# Mutations in a minibinder against a Bacillota effector binding domain protein

The target was a bacterial transcription activator effector binding domain-containing protein from Bacillota.

Target sequence: MTKLEVKQNKKLVLKQVLVKQHKNIELDKFEEKLNHFTNQLQLFKVQTFGPLVTRNAGTTIHDDGNLTTDYELYIQAHDYKQYKHSFQIKERLEFPNCIYLKFKGKPEDLHYAHSKLDLYLYEEGLTSNGDVITVLINEYPEQIEVDLFRPVASL

Starting minibinder sequence: QIVLYFLNNNDEDYRQFKEILQSIITNYLASKDPESAVIKLAFLLRYYPKKDKELRELAFKIKRKIIEKYEQ

The predicted pose of the binder on its target:
Amino acid sequence: MTKLEVKQNKKLVLKQVLVKQHKNIELDKFEEKLNHFTNQLQLFKVQTFGPLVTRNAGTTIHDDGNLTTDYELYIQAHDYKQYKHSFQIKERLEFPNCIYLKFKGKPEDLHYAHSKLDLYLYEEGLTSNGDVITVLINEYPEQIEVDLFRPVASL
Amino acid sequence: QIVLYFLNNNDEDYRQFKEILQSIITNYLASKDPESAVIKLAFLLRYYPKKDKELRELAFKIKRKIIEKYEQ
């Protein structure tokens, strides 16, 4: 069995980034937003480089008790500036101080990786804003490979 | 499924979360559906129950055992 190994002091940098921001999205709408993002990339024939990156930026409990989440979707693209009519663009996006864990395994086991990161934060006394950044490296029917990053407050 | 970011801002929501968490822990300890309980527990503990130190310590103790079993 592969041991889950958390590393500190990791930095994630993206360059020439297309961004799609989704706020207050119900939990069951995430896959729809992801598919729309990838379909737009195909429609515009975007020359992407590097992996799809997602950021879960938090969950809100509304006054009526309803729950929503904020997502951001990222992809790096060679000629990114020409797509600002459909995406927000950023020359550079940086997450300078993260704990990090590479997970390779069954999709149903991904929650163990998230749990390991949560346990590490607790045991080390680290503070995080709750963001989870996922870099999708490989996806197969019974195996995913992702890099997980969680921003932490300075030590 | 609930993703709870601001649980500590509402005492009633916090109480409901605590009851749900305690029910999941009870099911895990009874071994009735340990795999489902593990998944639910991992998800819910992402949002630390700051108001209840004893519940937080119990939840992370359970989380530690689950991870250790997986890593064997």

All structures and binding outcomes described here were predicted computationally, and none was measured.

## Y5M

The starting design, which served as the first lead, could not be placed reliably on the target, so its loop residue Tyr5 had no assignable partners. Replacing it with methionine made no appreciable difference in silico. The variant's placement was equally uncertain, and the mutation was dropped.

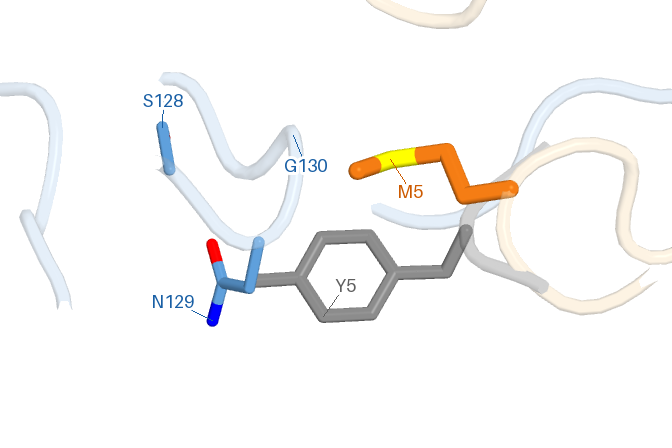
Y5M near target Ser128, Asn129 and Gly130, with the old binder overlaid on the new pose and, as in all close-ups, the old side chain gray, the new orange and target residues blue. The close-ups each come from a single predicted structure, whose polar contacts are dashed; the discussion ignores those that don't recur across predictions.

## A42K and E57A

Binder Ala42 in helix 2 and Glu57 in helix 3, both without defined contacts, became lysine and alanine. The variant performed about as well as the current lead in silico. Making the binder more positive did not settle its position, and neither mutation was kept.

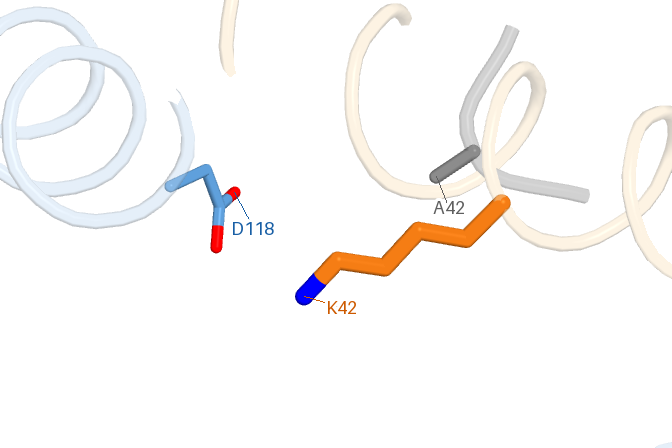
A42K near target Asp118, with the old binder overlaid on the new pose.

## Y48F and I67V

These conservative mutations removed a hydroxyl from binder loop residue Tyr48 and a methyl group from Ile67 in helix 3, neither of which had known partners. There was no predicted gain or loss. The binding mode stayed unresolved, and the starting design remained the lead.

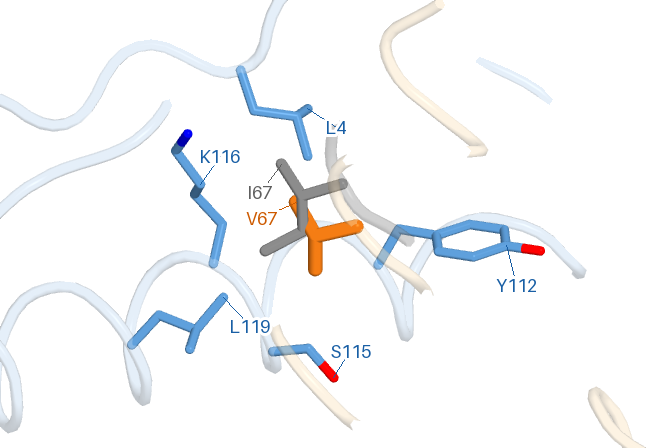
I67V with target Leu4, Tyr112, Ser115, Lys116 and Leu119.

## I67R

Binder Ile67, its contacts still undefined, was exchanged for a long, positively charged arginine. This variant underperformed in silico and was discarded. No dependable model of the complex emerged, but the contrast with valine suggested that the position preferred a nonpolar side chain.

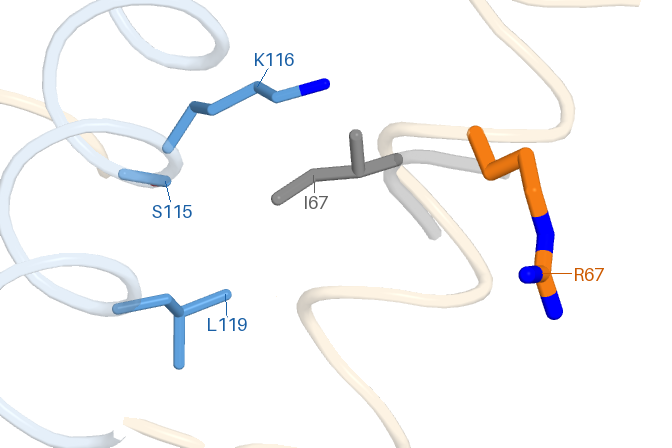
I67R with target Ser115, Lys116 and Leu119.

## R46Q

In binder helix 2, Arg46 had no established target partner and was neutralized to glutamine. The prediction was essentially unchanged. With the complex still ill defined, little could be concluded about this charge, and arginine was retained.

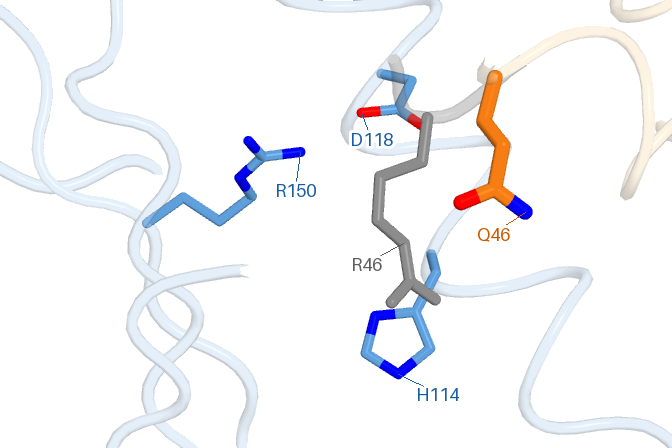
R46Q with target His114, Asp118 and Arg150.

## I67A

Here binder Ile67, again without assigned contacts, was truncated to alanine. The result was a predicted loss, and isoleucine stayed. Although the orientation remained uncertain, the three substitutions together suggested a need for moderate hydrophobic bulk, which valine could supply but alanine and arginine could not.

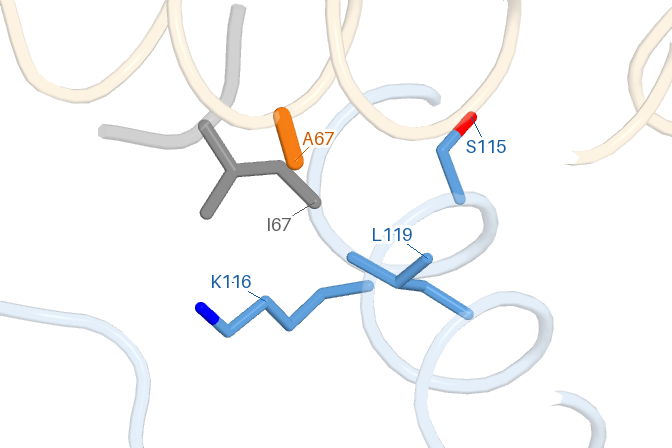
I67A with target Ser115, Lys116 and Leu119.

## Q1W and Y5H

Binder loop residues Gln1 and Tyr5, for which no contacts could be trusted, became tryptophan and histidine. The variant matched the current lead in silico. The new rings brought no convincing docking arrangement, and both were set aside.

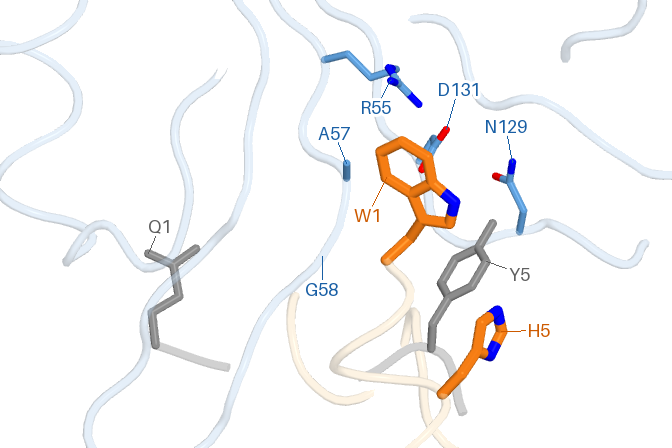
Q1W and Y5H with target Arg55, Ala57, Gly58, Asn129 and Asp131, the old binder overlaid on the new pose.

## F60Y

Phe60 in binder helix 3, which had no defined partners, received a hydroxyl group by mutation to tyrosine. The predicted effect was neutral. The binder still lacked a settled position, and phenylalanine was retained.

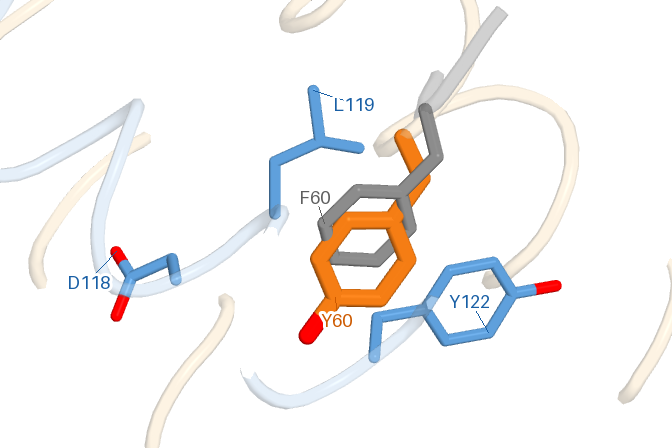
F60Y with target Asp118, Leu119 and Tyr122.

## K63L

Binder Lys63, also in helix 3 and without assignable contacts, was changed to leucine. This variant outperformed the starting design in silico and became the current lead. The binder now adopted a credible pose, with Leu63 resting against Ser115 on a target helix. Leucine probably suited this site because, unlike lysine, it could be buried without the cost of stripping water from a charge.

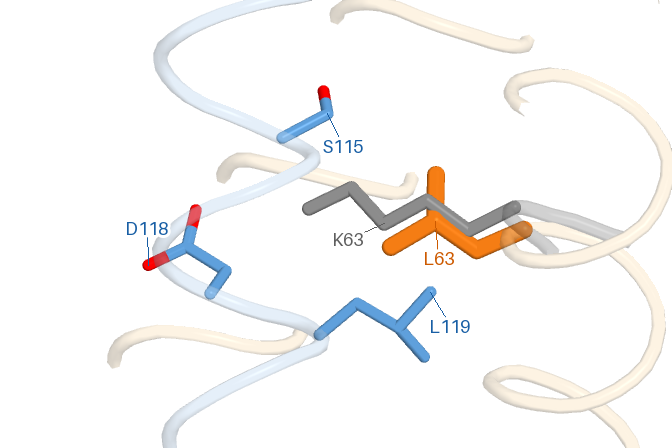
K63L with target Ser115, Asp118 and Leu119.

## Q1L

Binder Gln1 made no persistent contact with the target and was replaced by leucine. The modelled interface neither improved nor deteriorated, so the lead stood. Leu1 only grazed target Thr60 and His62, probably burying too little surface to matter. Small contact changes around binder helix 2 brought no net benefit either.

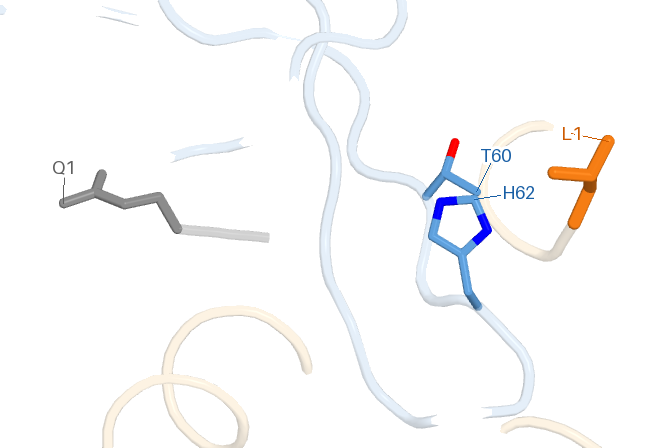
Q1L with target Thr60 and His62, the old binder overlaid on the new pose.

## Y70L

Tyr70, in binder helix 3, lay against target Thr2, Leu4, Asp109 and Tyr112. When it became leucine, the modelled interface deteriorated, and the mutation was rejected. Leu70 reached only target Met1 and Tyr112, the binder shifted, and binder Glu71 lost its packing and backbone hydrogen bond with target Leu4. The broad aromatic side chain appeared necessary to span the target's N-terminal segment and the neighboring helix.

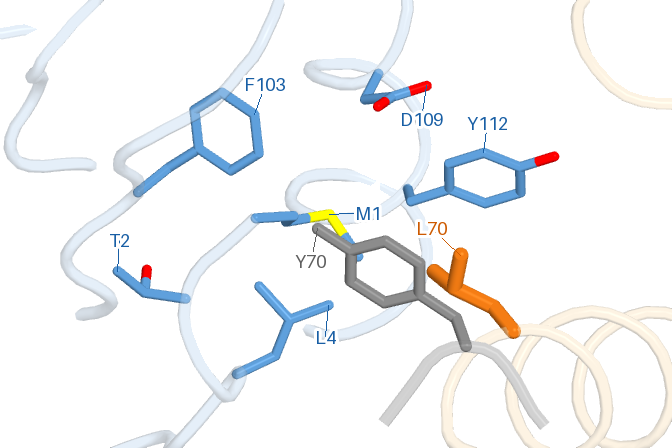
Y70L with target Met1, Thr2, Leu4, Phe103, Asp109 and Tyr112.

## R46E and R56E

Two binder arginines became glutamates. Arg46 had formed a salt bridge with target Asp118 while lying close to the like-charged target Arg150, and Arg56 in helix 3 had rested on target Tyr122. The pair gave no net predicted change and was not adopted. Glu46 made no lasting contact, whereas Glu56 still met Tyr122. Losing an attraction and a repulsion together may have evened out at position 46, in keeping with the neutral R46Q result.

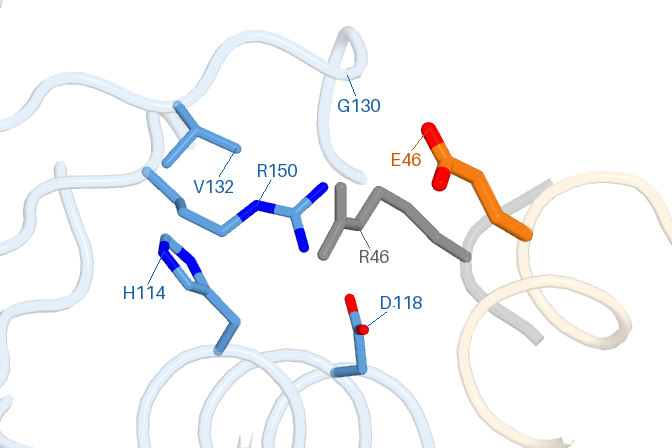
R46E with target His114, Asp118, Gly130, Val132 and Arg150.

## V3S

Val3, in the binder's N-terminal loop, leaned on Thr59 of a target strand. Its replacement with serine produced a large predicted gain, and the variant became the current lead.

Ser3 itself only brushed target Thr59 and Thr60. However, binder Ile2 gained a backbone-to-backbone hydrogen bond with target Ile61, while binder Gln1 packed against target Thr60 and hydrogen-bonded through its backbone to target Asp63. The smaller side chain probably let the loop settle along the strand, outweighing lost packing between binder Ala42 and target Ser115.

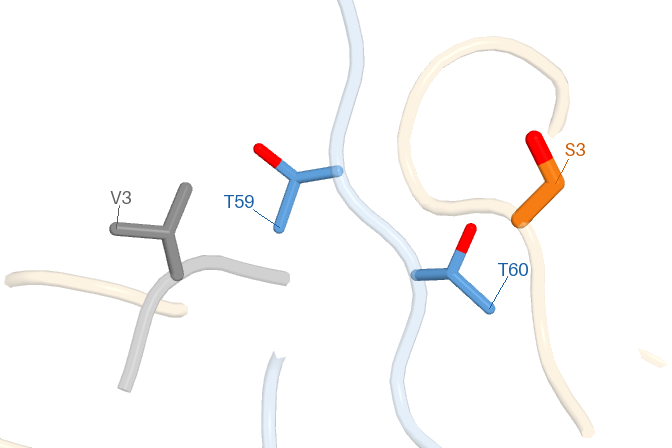
V3S with target Thr59 and Thr60, the old binder overlaid on the new pose.

## F43L

Phe43 in binder helix 2, which contacted target Thr59 and Leu67, was reduced to leucine. The variant was on a par with the current lead in silico and was not kept. Leu43 retained only the Leu67 contact, while binder Leu44 gained one with target Ile61. Although some other contacts lapsed, nonpolar character seemed to matter more here than an aromatic ring.

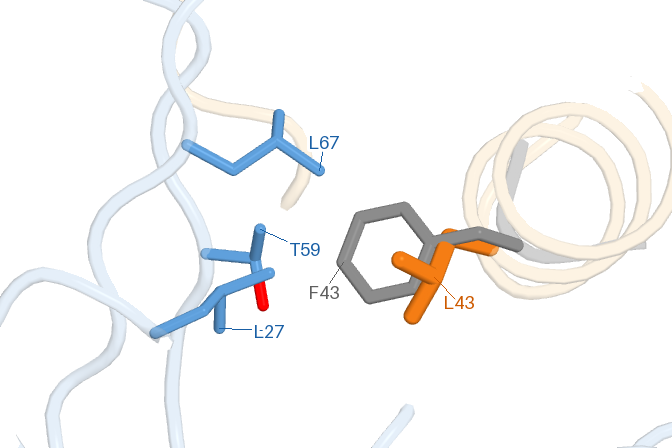
F43L with target Leu27, Thr59 and Leu67.

## L63K and E71P

Binder Leu63, which sat against target Ser115, reverted to lysine, and Glu71 at the end of helix 3 became proline. Glu71 had packed on target Leu4, hydrogen-bonded to its backbone and formed a salt bridge with target Lys116. The modelled interface deteriorated sharply, and both mutations were rejected.

Pro71 held none of those contacts. Lys63 instead touched target Leu119 and paired with target Glu123, while binder Ile67 lost contact with target Lys116. The earlier K63L result implicated the reversion, and proline may also have disturbed the helix end, but their shares could not be separated.

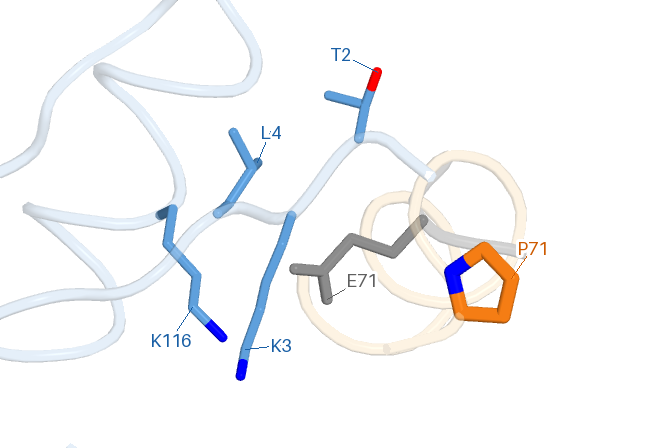
E71P with target Thr2, Lys3, Leu4 and Lys116.

## Q1Y and Y5L

Binder Gln1, which contacted target Thr60 and Asp63, became tyrosine, and binder Tyr5 became leucine. Tyr5 had packed on target Ala57, Gly58 and Asn129 through Asp131, with hydrogen bonds to the backbones of Asn56, Gly130 and Asp131 and to the Asp131 side chain. A large predicted loss followed, leaving the lead unchanged.

Leu5 touched only target Gly58, Tyr1 skimmed target His62 and Asp63, and binder Tyr47 lost its hold on target Thr59. Removal of the Tyr5 network was a plausible cause, though neither mutation was tested alone. Earlier Tyr5 substitutions had been neutral, but in a binder with no settled pose to lose.

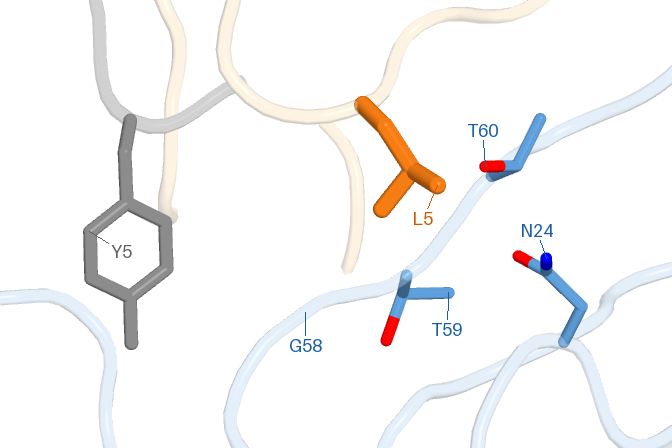
Y5L with target Asn24, Gly58, Thr59 and Thr60, the old binder overlaid on the new pose.

## Q1S and A42N

Binder Gln1, with its contacts to target Thr60 and Asp63, was shortened to serine. Binder Ala42, which made only glancing contact with target Ser115 and Asp118, became asparagine. The modelled interface improved, and this variant became the current lead.

Ser1 preserved the backbone hydrogen bond to Asp63, and Asn42 hydrogen-bonded to target Ser115 and the backbone of target His111. Binder Tyr47 gained a hydrogen bond to the backbone of target Gly58, while binder Tyr5 lost those to target Asn56 and Gly130. A short amide appeared well suited to the polar groups on the target helix, but neither mutation could be credited alone.

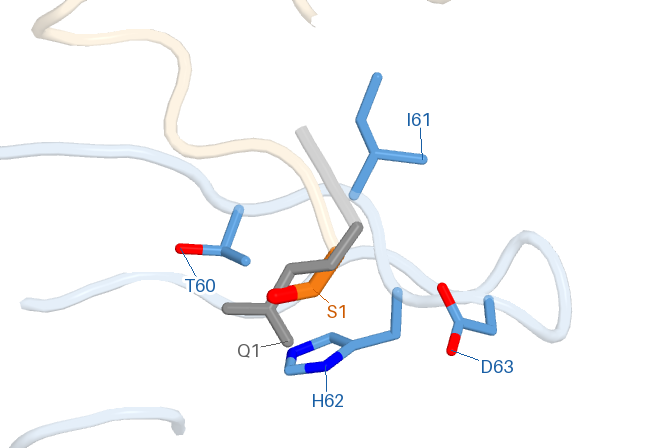
Q1S with target Thr60, Ile61, His62 and Asp63.

## I2V

Binder Ile2, whose backbone hydrogen-bonded to that of target Ile61, was trimmed to valine. Predicted binding stayed level, and isoleucine was retained. Val2 made the same hydrogen bond, as expected for an interaction that did not involve the side chain.

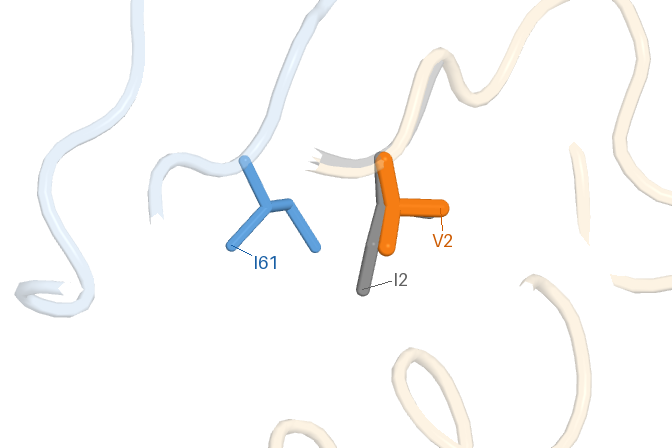
I2V with target Ile61.

## L7R and Q16V

Binder Leu7 in the loop and Gln16 in helix 1, neither in regular contact with the target, became arginine and valine. The variant underperformed in silico and was discarded. Neither new residue engaged the target, and the minor changes elsewhere did not explain the result. An effect on the binder's own fold was possible.

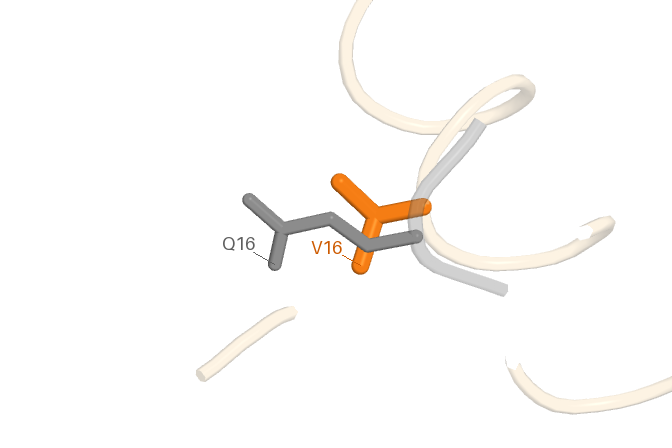
Q16V, with no target residue near enough to be drawn.

## The resulting design and the target's preferences

The best design carried Q1S, V3S, A42N and K63L. It far outperformed the starting design in silico, and its interface was predicted with confidence.

Final sequence: SISLYFLNNNDEDYRQFKEILQSIITNYLASKDPESAVIKLNFLLRYYPKKDKELRELAFKILRKIIEKYEQ

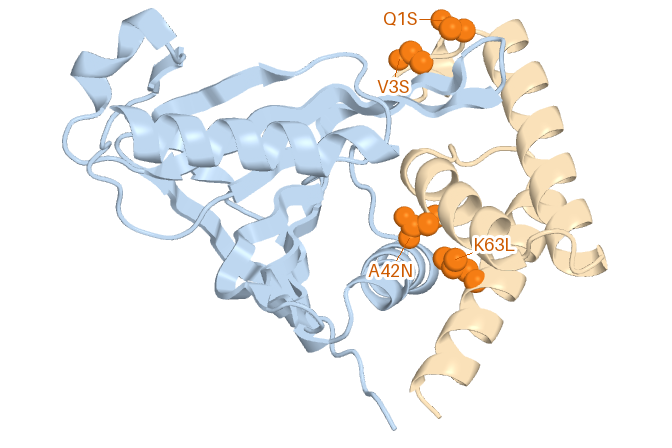
The whole final complex, with the target pale blue, the binder pale orange and side chains differing from the start as orange spheres.

Along the target strand, the predictions favored backbone pairing of binder Ile2 and Leu4 with target Ile61 and Thr59, aided by a small serine at binder position 3. Binder Tyr5 and Tyr47 supplied both packing and hydrogen bonds around target Gly58, Gly130 and Asp131. Binder position 43 accepted either phenylalanine or leucine against target Leu67.

Along the target helix from Tyr112 to Tyr122, the predictions favored a nonpolar binder face comprising Phe60, Leu63, Ile66 and Ile67, followed by aromatic Tyr70. Polar contacts bordered it, with binder Asn42 meeting target His111 and Ser115, and binder Arg64 and Glu71 pairing with target Glu123 and Lys116. The charges at binder positions 46 and 56 appeared dispensable.

The predictions argued against valine at binder position 3, lysine at 63, arginine or alanine at 67, and leucine at 70. Leucine at 5, proline at 71 and the distant L7R and Q16V mutations also looked best avoided, although each was tested only alongside a second change.